# Designing an antibody Fv against YbcJ

The target is the putative RNA-binding protein YbcJ from Escherichia coli.

Target sequence, whose residues carry no prefix: MATFSLGKHPHVELCDLLKLEGWSESGAQAKIAIAEGQVKVDGAVETRKRCKIVAGQTVSFAGHSVQVVA

Starting binder, with heavy (H:) and light (L:) chains each numbered sequentially: VH: EVQLVQSGAEVKKPGSSVKVSCKASGGTFSNFDYSWVRQAPGQGLEWMGVIILKYDRINYAQKFQGRVTITADESTSTAYMELSSLRSEDTAVYYCARPGEDSDSLYGIAYWGQGTLVTVSS VL: NFMLTQPHSVSESPGKTVTISCTRSSGDMPIPLSQWYQQRPGSAPTTVIYDKSKRLSGVPDRFSGSIDSSSNSASLTISGLKTEDEADYYCQSIDRSIKEGVFGGGTKLTVL

Predicted structure:
């Protein structure tokens, strides 16, 4: 499974993760996908656009997935 | 007012390195991405890489992986690009660039530095 | 990976309209969000269009950007052409799979 490193940060917002991974072309498109229920966090649909994602969580969208790590 | 002021022109020998600076003003330095783009004489624009300060991420074009190092110094609001093992084909104008405050896409550019000519000759 | 193809040159008379295309040359995915830059001879590039269709502050409204998913292309349209519009124009997008910026090859616009 691919990984997403938080670097020195305690979390990343879900919409920013989608954009930074290239899964979404923009923050606005990321927020639409999240609000429409297309994104899962730890296997469950997440609709909070700015949900804080921490180390240990897994995010999936459109056949892509990453595990968030420290 | 956003400004990106780059260091002056350089003449380098093959095999050496060059480090170009880009001092940013107008806005909070660490909130933006800083891209590096070059243009060889008579040629188009070529993307080299980006530093995304807000998220501590750096992406390099694969063509330059292993030769390019992009850094930043927040205390001086300055981004840097260093290119090593220079060859004659690295002769180009090197630009730094930054998105606008309301830009929503990754790697979009609103403001450009004035450019730094690097000439690699023996 | 994908490449962005632009015509090498286009020309048109003052007052007319020109459209510069930017087409993804490989892959099945729609062209991503695109940006457009203008470069006059001897100068740094300047941004005219960002985030698909937004004009940078100070850019005349005769410049417009659009996406055509059916032809997998982005377009810069310049209406009411003026001689000062004579420049090179570059599109840019992102290859999201490798997280790299991609520029088109550039288009020289001549205003005759």
């Amino acid at each position: 499974m691919a990984t997403f490193s938080l670097g020195k940060h305690p979390h990343v917002e879900l919409c920013d993760l989608l954009k930074l991974e290239g899964w979404s072309e923009s923050g606005a498109q990321a927020k639409i996908a999240i609000a429409e229920g297309q994104v899962k966090v730890d296997g469950a649909v997440e609709t909070r656009k700015r949900c804080k994602i921490v180390a240990g969580q897994t995010v999936s969208f459109a056949g892509h997935s990453v595990q968030v790590v420290a | 007012e956003v400004q990106l002021v780059q260091s002056g022109a350089e003449v380098k020998k093959p095999g050496s390195s060059v480090k170009v600076s880009c001092k940013a003003s107008g806005g909070t330095f660490s909130n933006f991405d800083y891209s590096w783009v070059r243009q060889a004489p008579g040629q188009g624009l070529e993307w080299m890489g980006v530093i995304i300060l807000k998220y501590d991420r750096i992406n390099y074009a694969q063509k330059f992986q292993g030769r390019v190092t992009i850094t930043a110094d927040e205390s001086t609001s300055t981004a840097y690009m260093e290119l090593s093992s220079l060859r004659s084909e690295d002769t180009a104008v090197y630009y730094c660039a930054r998105p606008g405050e309301d830009s929503d896409s990754l790697y979009g550019i609103a403001y450009w530095g004035q450019g730094t000519l690097v000439t690699v000759s023996s | 990976n994908f490449m962005l193809t632009q015509p090498h040159s286009v020309s048109e008379s003052p007052g007319k309209t020109v459209t510069i295309s930017c087409t993804r040359s490989s892959g099945d995915m729609p062209i991503p969000l695109s940006q457009w830059y203008q470069q006059r001879p001897g100068s740094a590039p300047t941004t005219v269009i960002y985030d698909k269709s937004k004009r940078l502050s100070g850019v005349p409204d005769r410049f417009s950007g659009s996406i055509d998913s059916s032809s997998n292309s982005a377009s810069l349209t310049i209406s009411g052409l003026k001689t000062e519009d004579e420049a090179d124009y570059y599109c840019q997008s992102i290859d999201r799979s490798i997280k790299e910026g991609v520029f088109g090859g550039g288009t020289k616009l001549t205003v005759l």

All structures and binding outcomes here are computed predictions, with no measurements behind them.

## Step 1: H:I52V

H:Ile52, in CDR-H2, rests against Leu20. True or false: H:I52V changes binding very little?

True, as predicted, so the starting design remains the parent sequence, the best so far. Valine still reaches Leu20, which suggests that a smaller hydrophobic side chain suffices.

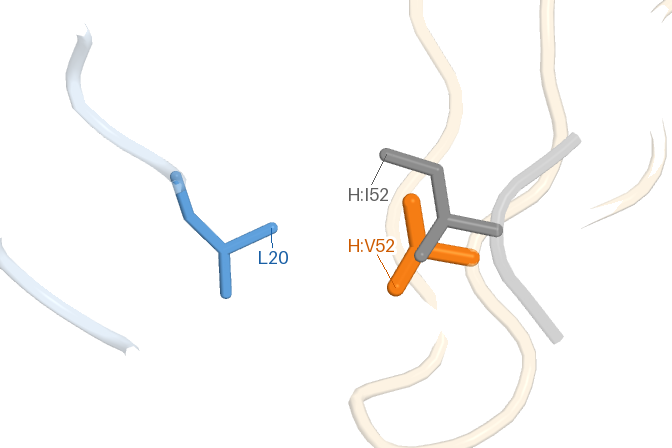
H:I52V beside Leu20, with the old side chain gray, the new one orange and the target blue. Each close-up shows one of several predicted models, with close polar atoms joined by dashes; some don't hold up in repeat predictions, and the text doesn't count them.

## Step 2: H:K54H and L:R96T

The H:Lys54 backbone hydrogen-bonds to His9. L:Arg96, in CDR-L3, contacts Gly22 and Glu25 and bonds to the Trp23 backbone. How would H:K54H with L:R96T change engagement?

The pair weakens predicted engagement and is dropped. Histidine keeps the His9 bond, while threonine bonds to Gly22 instead of Trp23. Nearby, H:Asp56 loses its own His9 bond, which may contribute, but neither swap can be singled out.

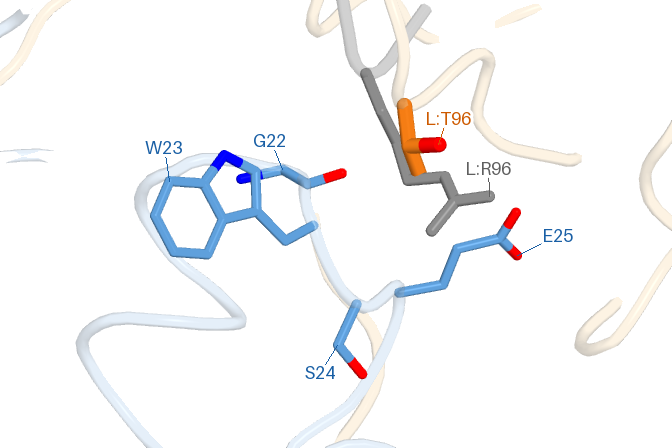
L:R96T with Gly22, Trp23, Ser24 and Glu25.

## Step 3: H:R57K

H:Arg57 touches Phe4 and Leu20, hydrogen-bonds to the Ser5 backbone and forms a salt bridge with Glu21. If I order H:R57K, should I expect better or worse binding?

Slightly better; predicted binding improves, and this becomes the parent sequence. Lysine retains Phe4 and Ser5 but gives up Leu20 and Glu21, so the contacts do not explain the gain.

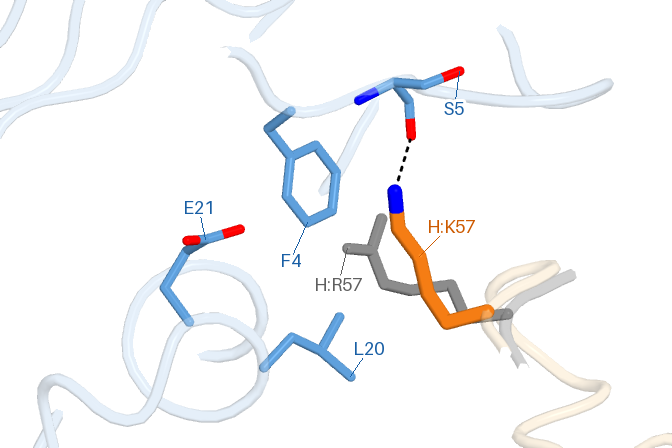
H:R57K with Phe4, Ser5, Leu20 and Glu21.

## Step 4: H:K57H

H:Lys57 now engages Phe4 and Ser5. Is H:K57H likely to improve, impair or maintain binding?

It is predicted to impair binding, so lysine stays. Histidine makes the same contacts. Perhaps the site prefers the flexible, positive side chain that lysine and arginine both offer.

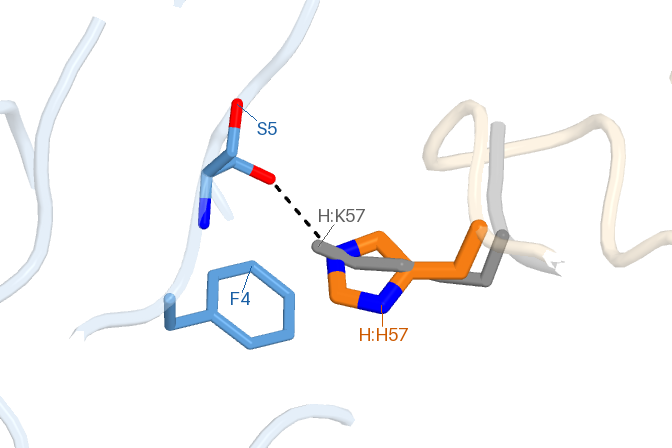
H:K57H beside Phe4 and Ser5.

## Step 5: H:L106R

H:Leu106, in CDR-H3, lies against Lys19 and Leu20. Would ordering H:L106R give me a better binder?

No, a worse one is predicted, and leucine stays. Arginine loses that packing and brings a positive charge close to Lys19, probably replacing a hydrophobic fit with repulsion.

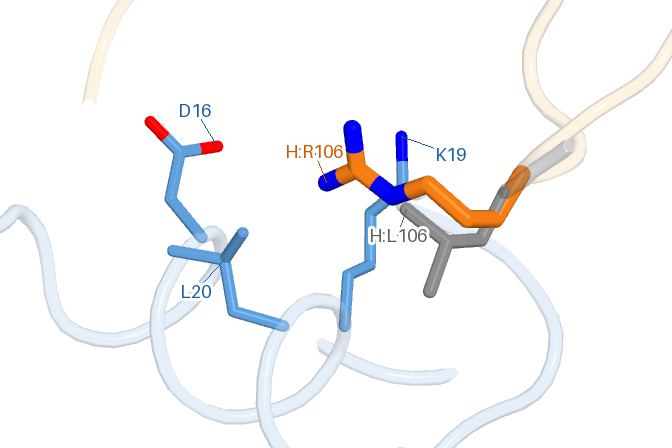
H:L106R with Asp16, Lys19 and Leu20.

## Step 6: H:S105Y

H:Ser105 only grazes Lys19 and Glu25. Does the H:S105Y variant still hold the target as well?

Yes, and it is predicted to hold better, making it the parent sequence. Tyrosine lies against Glu25 and Ser26, and L:Lys52 gains a salt bridge to Glu25. The larger side chain probably covers surface that serine can hardly reach.

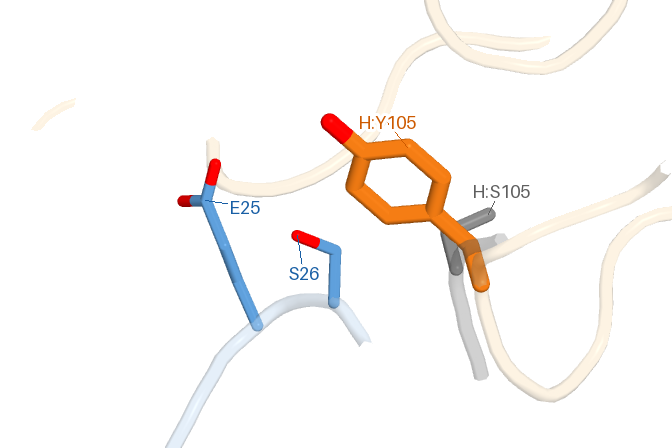
H:S105Y beside Glu25 and Ser26.

## Step 7: H:I52Q and H:Y105S

H:Ile52 contacts Leu20, and H:Tyr105 covers Glu25 and Ser26. True or false: H:I52Q with H:Y105S changes binding very little?

False; predicted binding deteriorates, and the parent sequence stands. Both new residues make only glancing contact. Undoing the previous gain probably accounts for some of the loss, while the cost of polar glutamine beside Leu20 cannot be separated out.

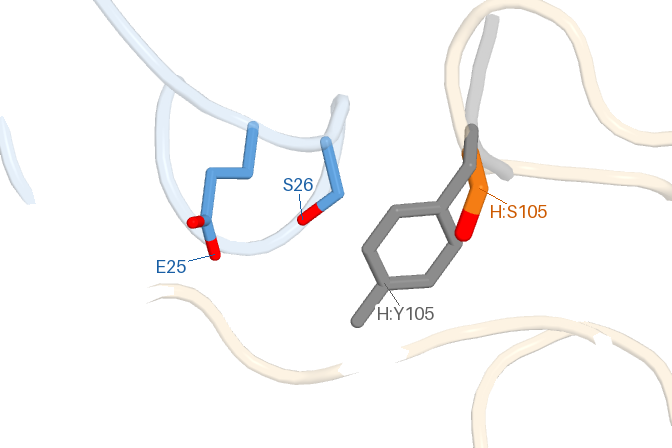
H:Y105S beside Glu25 and Ser26.

## Step 8: L:K52N

L:Lys52, in CDR-L2, forms a salt bridge with Glu25. How would L:K52N change engagement?

It leaves predicted engagement about the same, and the parent sequence is unchanged. Asparagine makes no lasting target contact. The bridge may be worth little, as is common near solvent, or a new one between H:Asp56 and Lys8 may compensate.

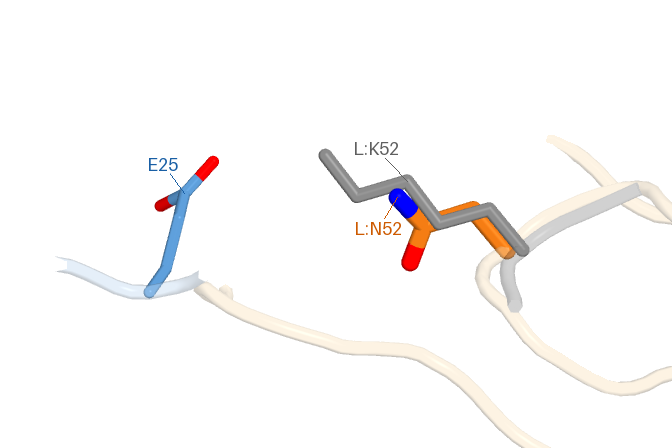
L:K52N with Glu25.

## Step 9: H:Y55H and L:K52N

H:Tyr55 sits against Asp16 and Leu20 and hydrogen-bonds to Asp16, while L:Lys52 pairs with Glu25. If I order H:Y55H with L:K52N, will it bind better or worse?

Slightly better in the prediction, and both swaps enter the parent sequence. Histidine keeps the packing without the hydrogen bond, and asparagine again finds no steady partner. Since L:K52N alone changes little, H:Y55H probably supplies the gain, perhaps because a smaller ring fits this helix better.

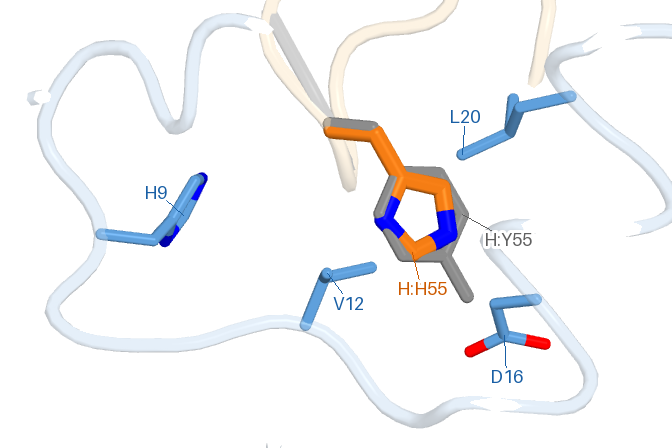
H:Y55H with His9, Val12, Asp16 and Leu20.

## Step 10: H:Y105K

H:Tyr105 rests on Glu25 and Ser26. Is H:Y105K likely to improve, impair or maintain binding?

It is predicted to maintain binding, and tyrosine stays. Lysine trades the packing for a salt bridge with Glu25, apparently an even exchange.

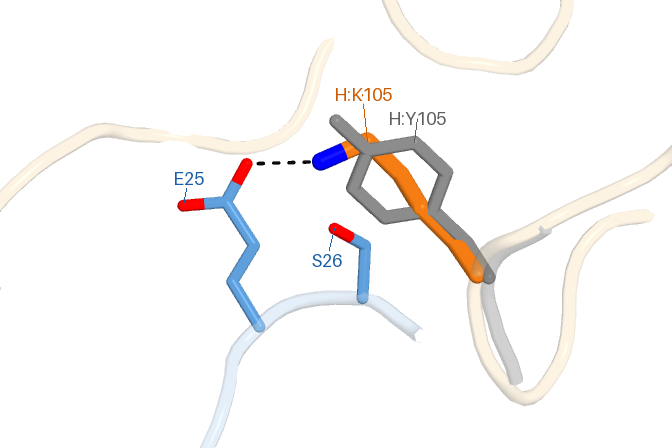
H:Y105K beside Glu25 and Ser26.

## Step 11: H:D56Y

H:Asp56 nestles against Gly7 and Lys8, hydrogen-bonding to the Lys8 backbone and to His9. Would ordering H:D56Y give me a better binder?

No, the prediction is a worse binder, so aspartate stays. Tyrosine touches Lys8 and His9 but forms neither bond. This target loop seems to reward a short hydrogen-bond acceptor over bulk.

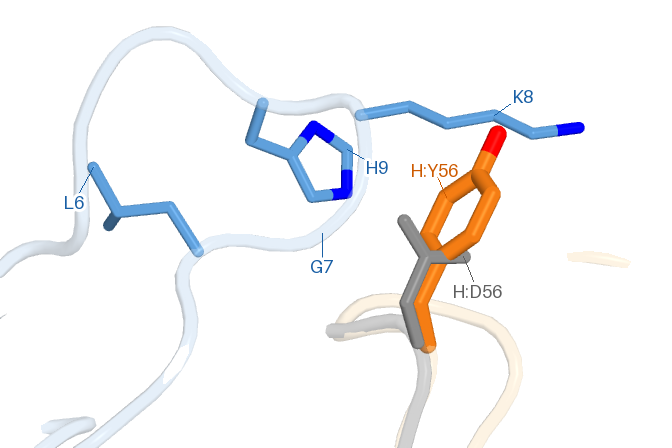
H:D56Y with Leu6, Gly7, Lys8 and His9.

## Step 12: H:Y105H

H:Tyr105 spans Glu25 and Ser26. Does the H:Y105H variant still hold on as well?

Yes, about as well in the model, and the parent sequence stands. Histidine lies against Ser26 alone, suggesting that partial coverage of this loop is enough.

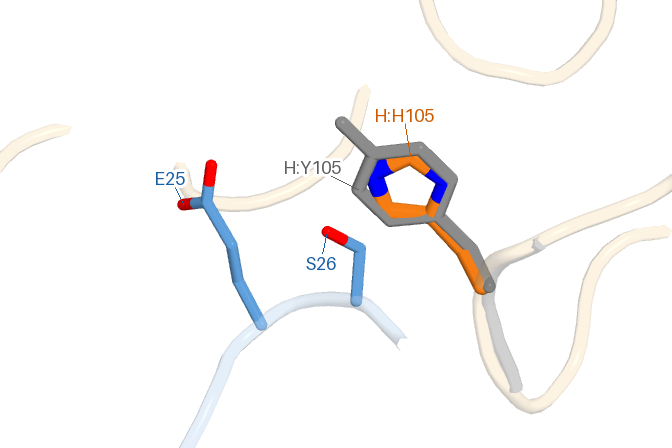
H:Y105H with Glu25 and Ser26.

## Step 13: L:K99V

L:Lys99, in CDR-L3, leans on Glu21 and forms a salt bridge with it. True or false: L:K99V changes binding very little?

True; predicted binding is similar, and the swap is not kept. Valine merely brushes Leu20, Glu21 and Gly22, so the bridge appears dispensable.

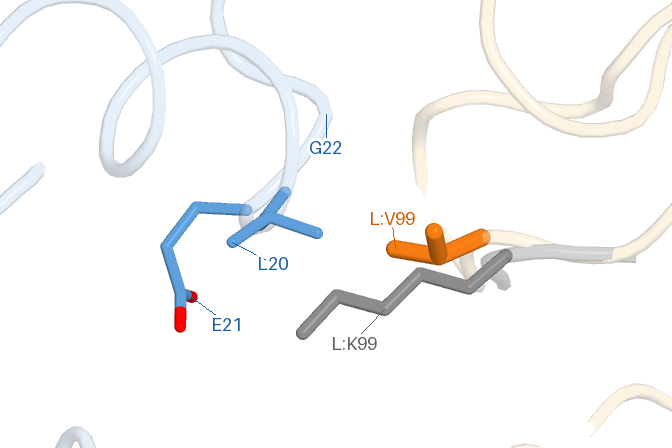
L:K99V with Leu20, Glu21 and Gly22.

## Step 14: H:H55K

H:His55 fits against Asp16 and Leu20. How would H:H55K change engagement?

It greatly weakens predicted engagement, so histidine stays. Lysine keeps the packing and even adds a salt bridge to Asp16, leaving the drop unexplained by its contacts. The site may need a flat ring, which both histidine and tyrosine provide.

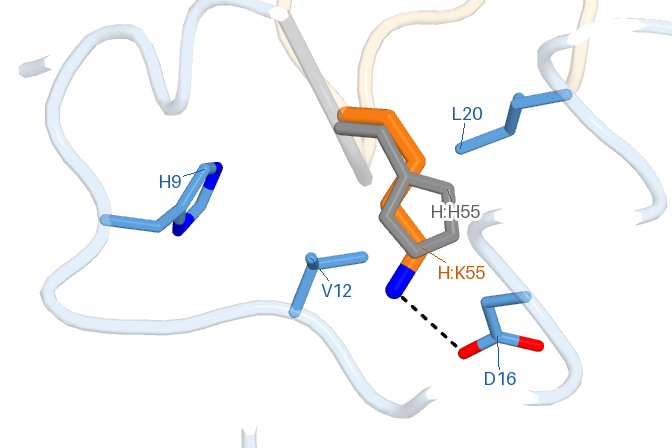
H:H55K with His9, Val12, Asp16 and Leu20.

## Step 15: H:H55V and H:K57E

H:His55 contacts Asp16 and Leu20, and H:Lys57 contacts Phe4 and Ser5. If I order H:H55V with H:K57E, will it bind better or worse?

Far worse; predicted binding drops sharply, and neither swap is kept. The binder cannot be placed reliably on the target, so its contacts are unknown. Losing the ring, reversing the charge near Glu21, or both could be responsible.

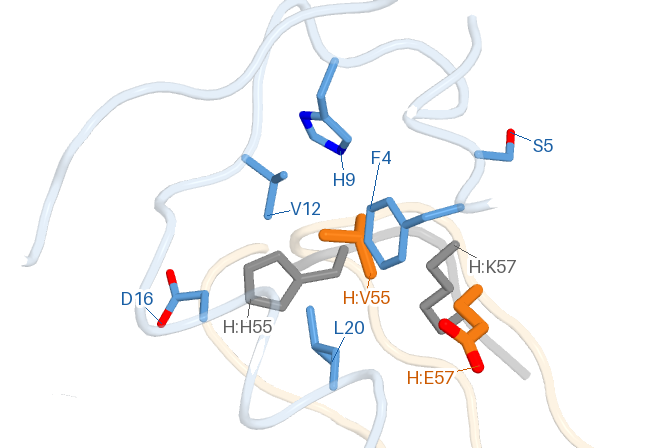
H:H55V and H:K57E with Phe4, Ser5, His9, Val12, Asp16 and Leu20.

## Step 16: H:D56W

H:Asp56 touches Gly7 and hydrogen-bonds to Lys8 and His9. Is H:D56W likely to improve, impair or maintain binding?

It is predicted to impair binding, and aspartate stays. Tryptophan only rests on Lys8, and the H:Lys54 backbone also loses its His9 bond. As with tyrosine, bulk seems a poor substitute for these hydrogen bonds.

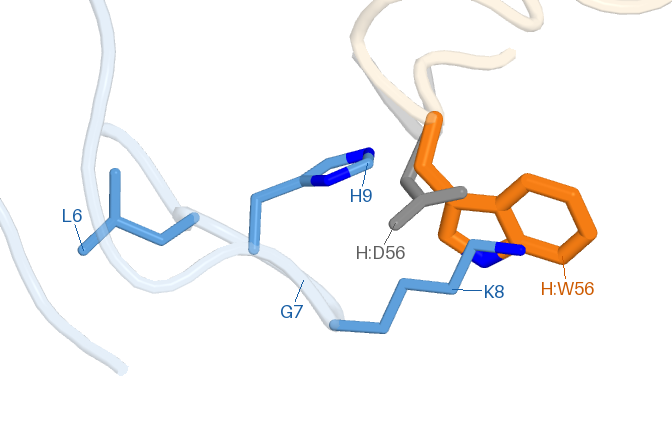
H:D56W with Leu6, Gly7, Lys8 and His9.

## Which design ranks highest?

The step 9 design does. It carries H:Y55H, H:R57K, H:S105Y and L:K52N, has a confidently modelled interface, and is predicted to bind far better than the start.

Final sequence: VH: EVQLVQSGAEVKKPGSSVKVSCKASGGTFSNFDYSWVRQAPGQGLEWMGVIILKHDKINYAQKFQGRVTITADESTSTAYMELSSLRSEDTAVYYCARPGEDSDYLYGIAYWGQGTLVTVSS VL: NFMLTQPHSVSESPGKTVTISCTRSSGDMPIPLSQWYQQRPGSAPTTVIYDNSKRLSGVPDRFSGSIDSSSNSASLTISGLKTEDEADYYCQSIDRSIKEGVFGGGTKLTVL

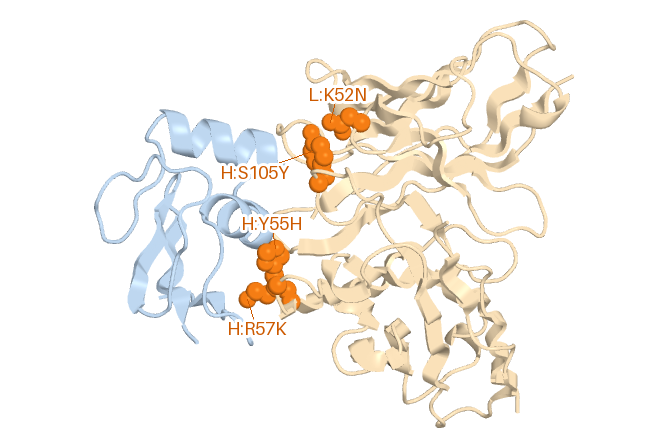
The whole final complex, with the target pale blue, the binder pale orange and side chains that differ from the start as orange spheres.

## What does YbcJ want from a binder?

In CDR-H2, the predictions favor a ring at H:55 against Asp16 and Leu20, with histidine probably just ahead of tyrosine. They favor aspartate at H:56 for bonding to Lys8 and His9, and lysine, narrowly over arginine, at H:57 beside Phe4 and Ser5. Isoleucine or valine serves at H:52.

In CDR-H3, they favor leucine at H:106 against Lys19 and Leu20, and a side chain at H:105 long enough to engage Glu25 or Ser26: tyrosine, histidine or lysine. H:Asp104 hydrogen-bonds to Lys19, Gly27 and Ala28, though no swap tests it. In the light chain, L:Arg96 contacts the loop from Gly22 to Glu25 but is never changed alone, and the salt bridges from L:52 and L:99 appear optional.

The predictions disfavor lysine at H:55, large aromatics at H:56, histidine at H:57, serine at H:105, arginine at H:106, and H:H55V combined with H:K57E. An extra salt bridge alone is no reason to expect tighter binding.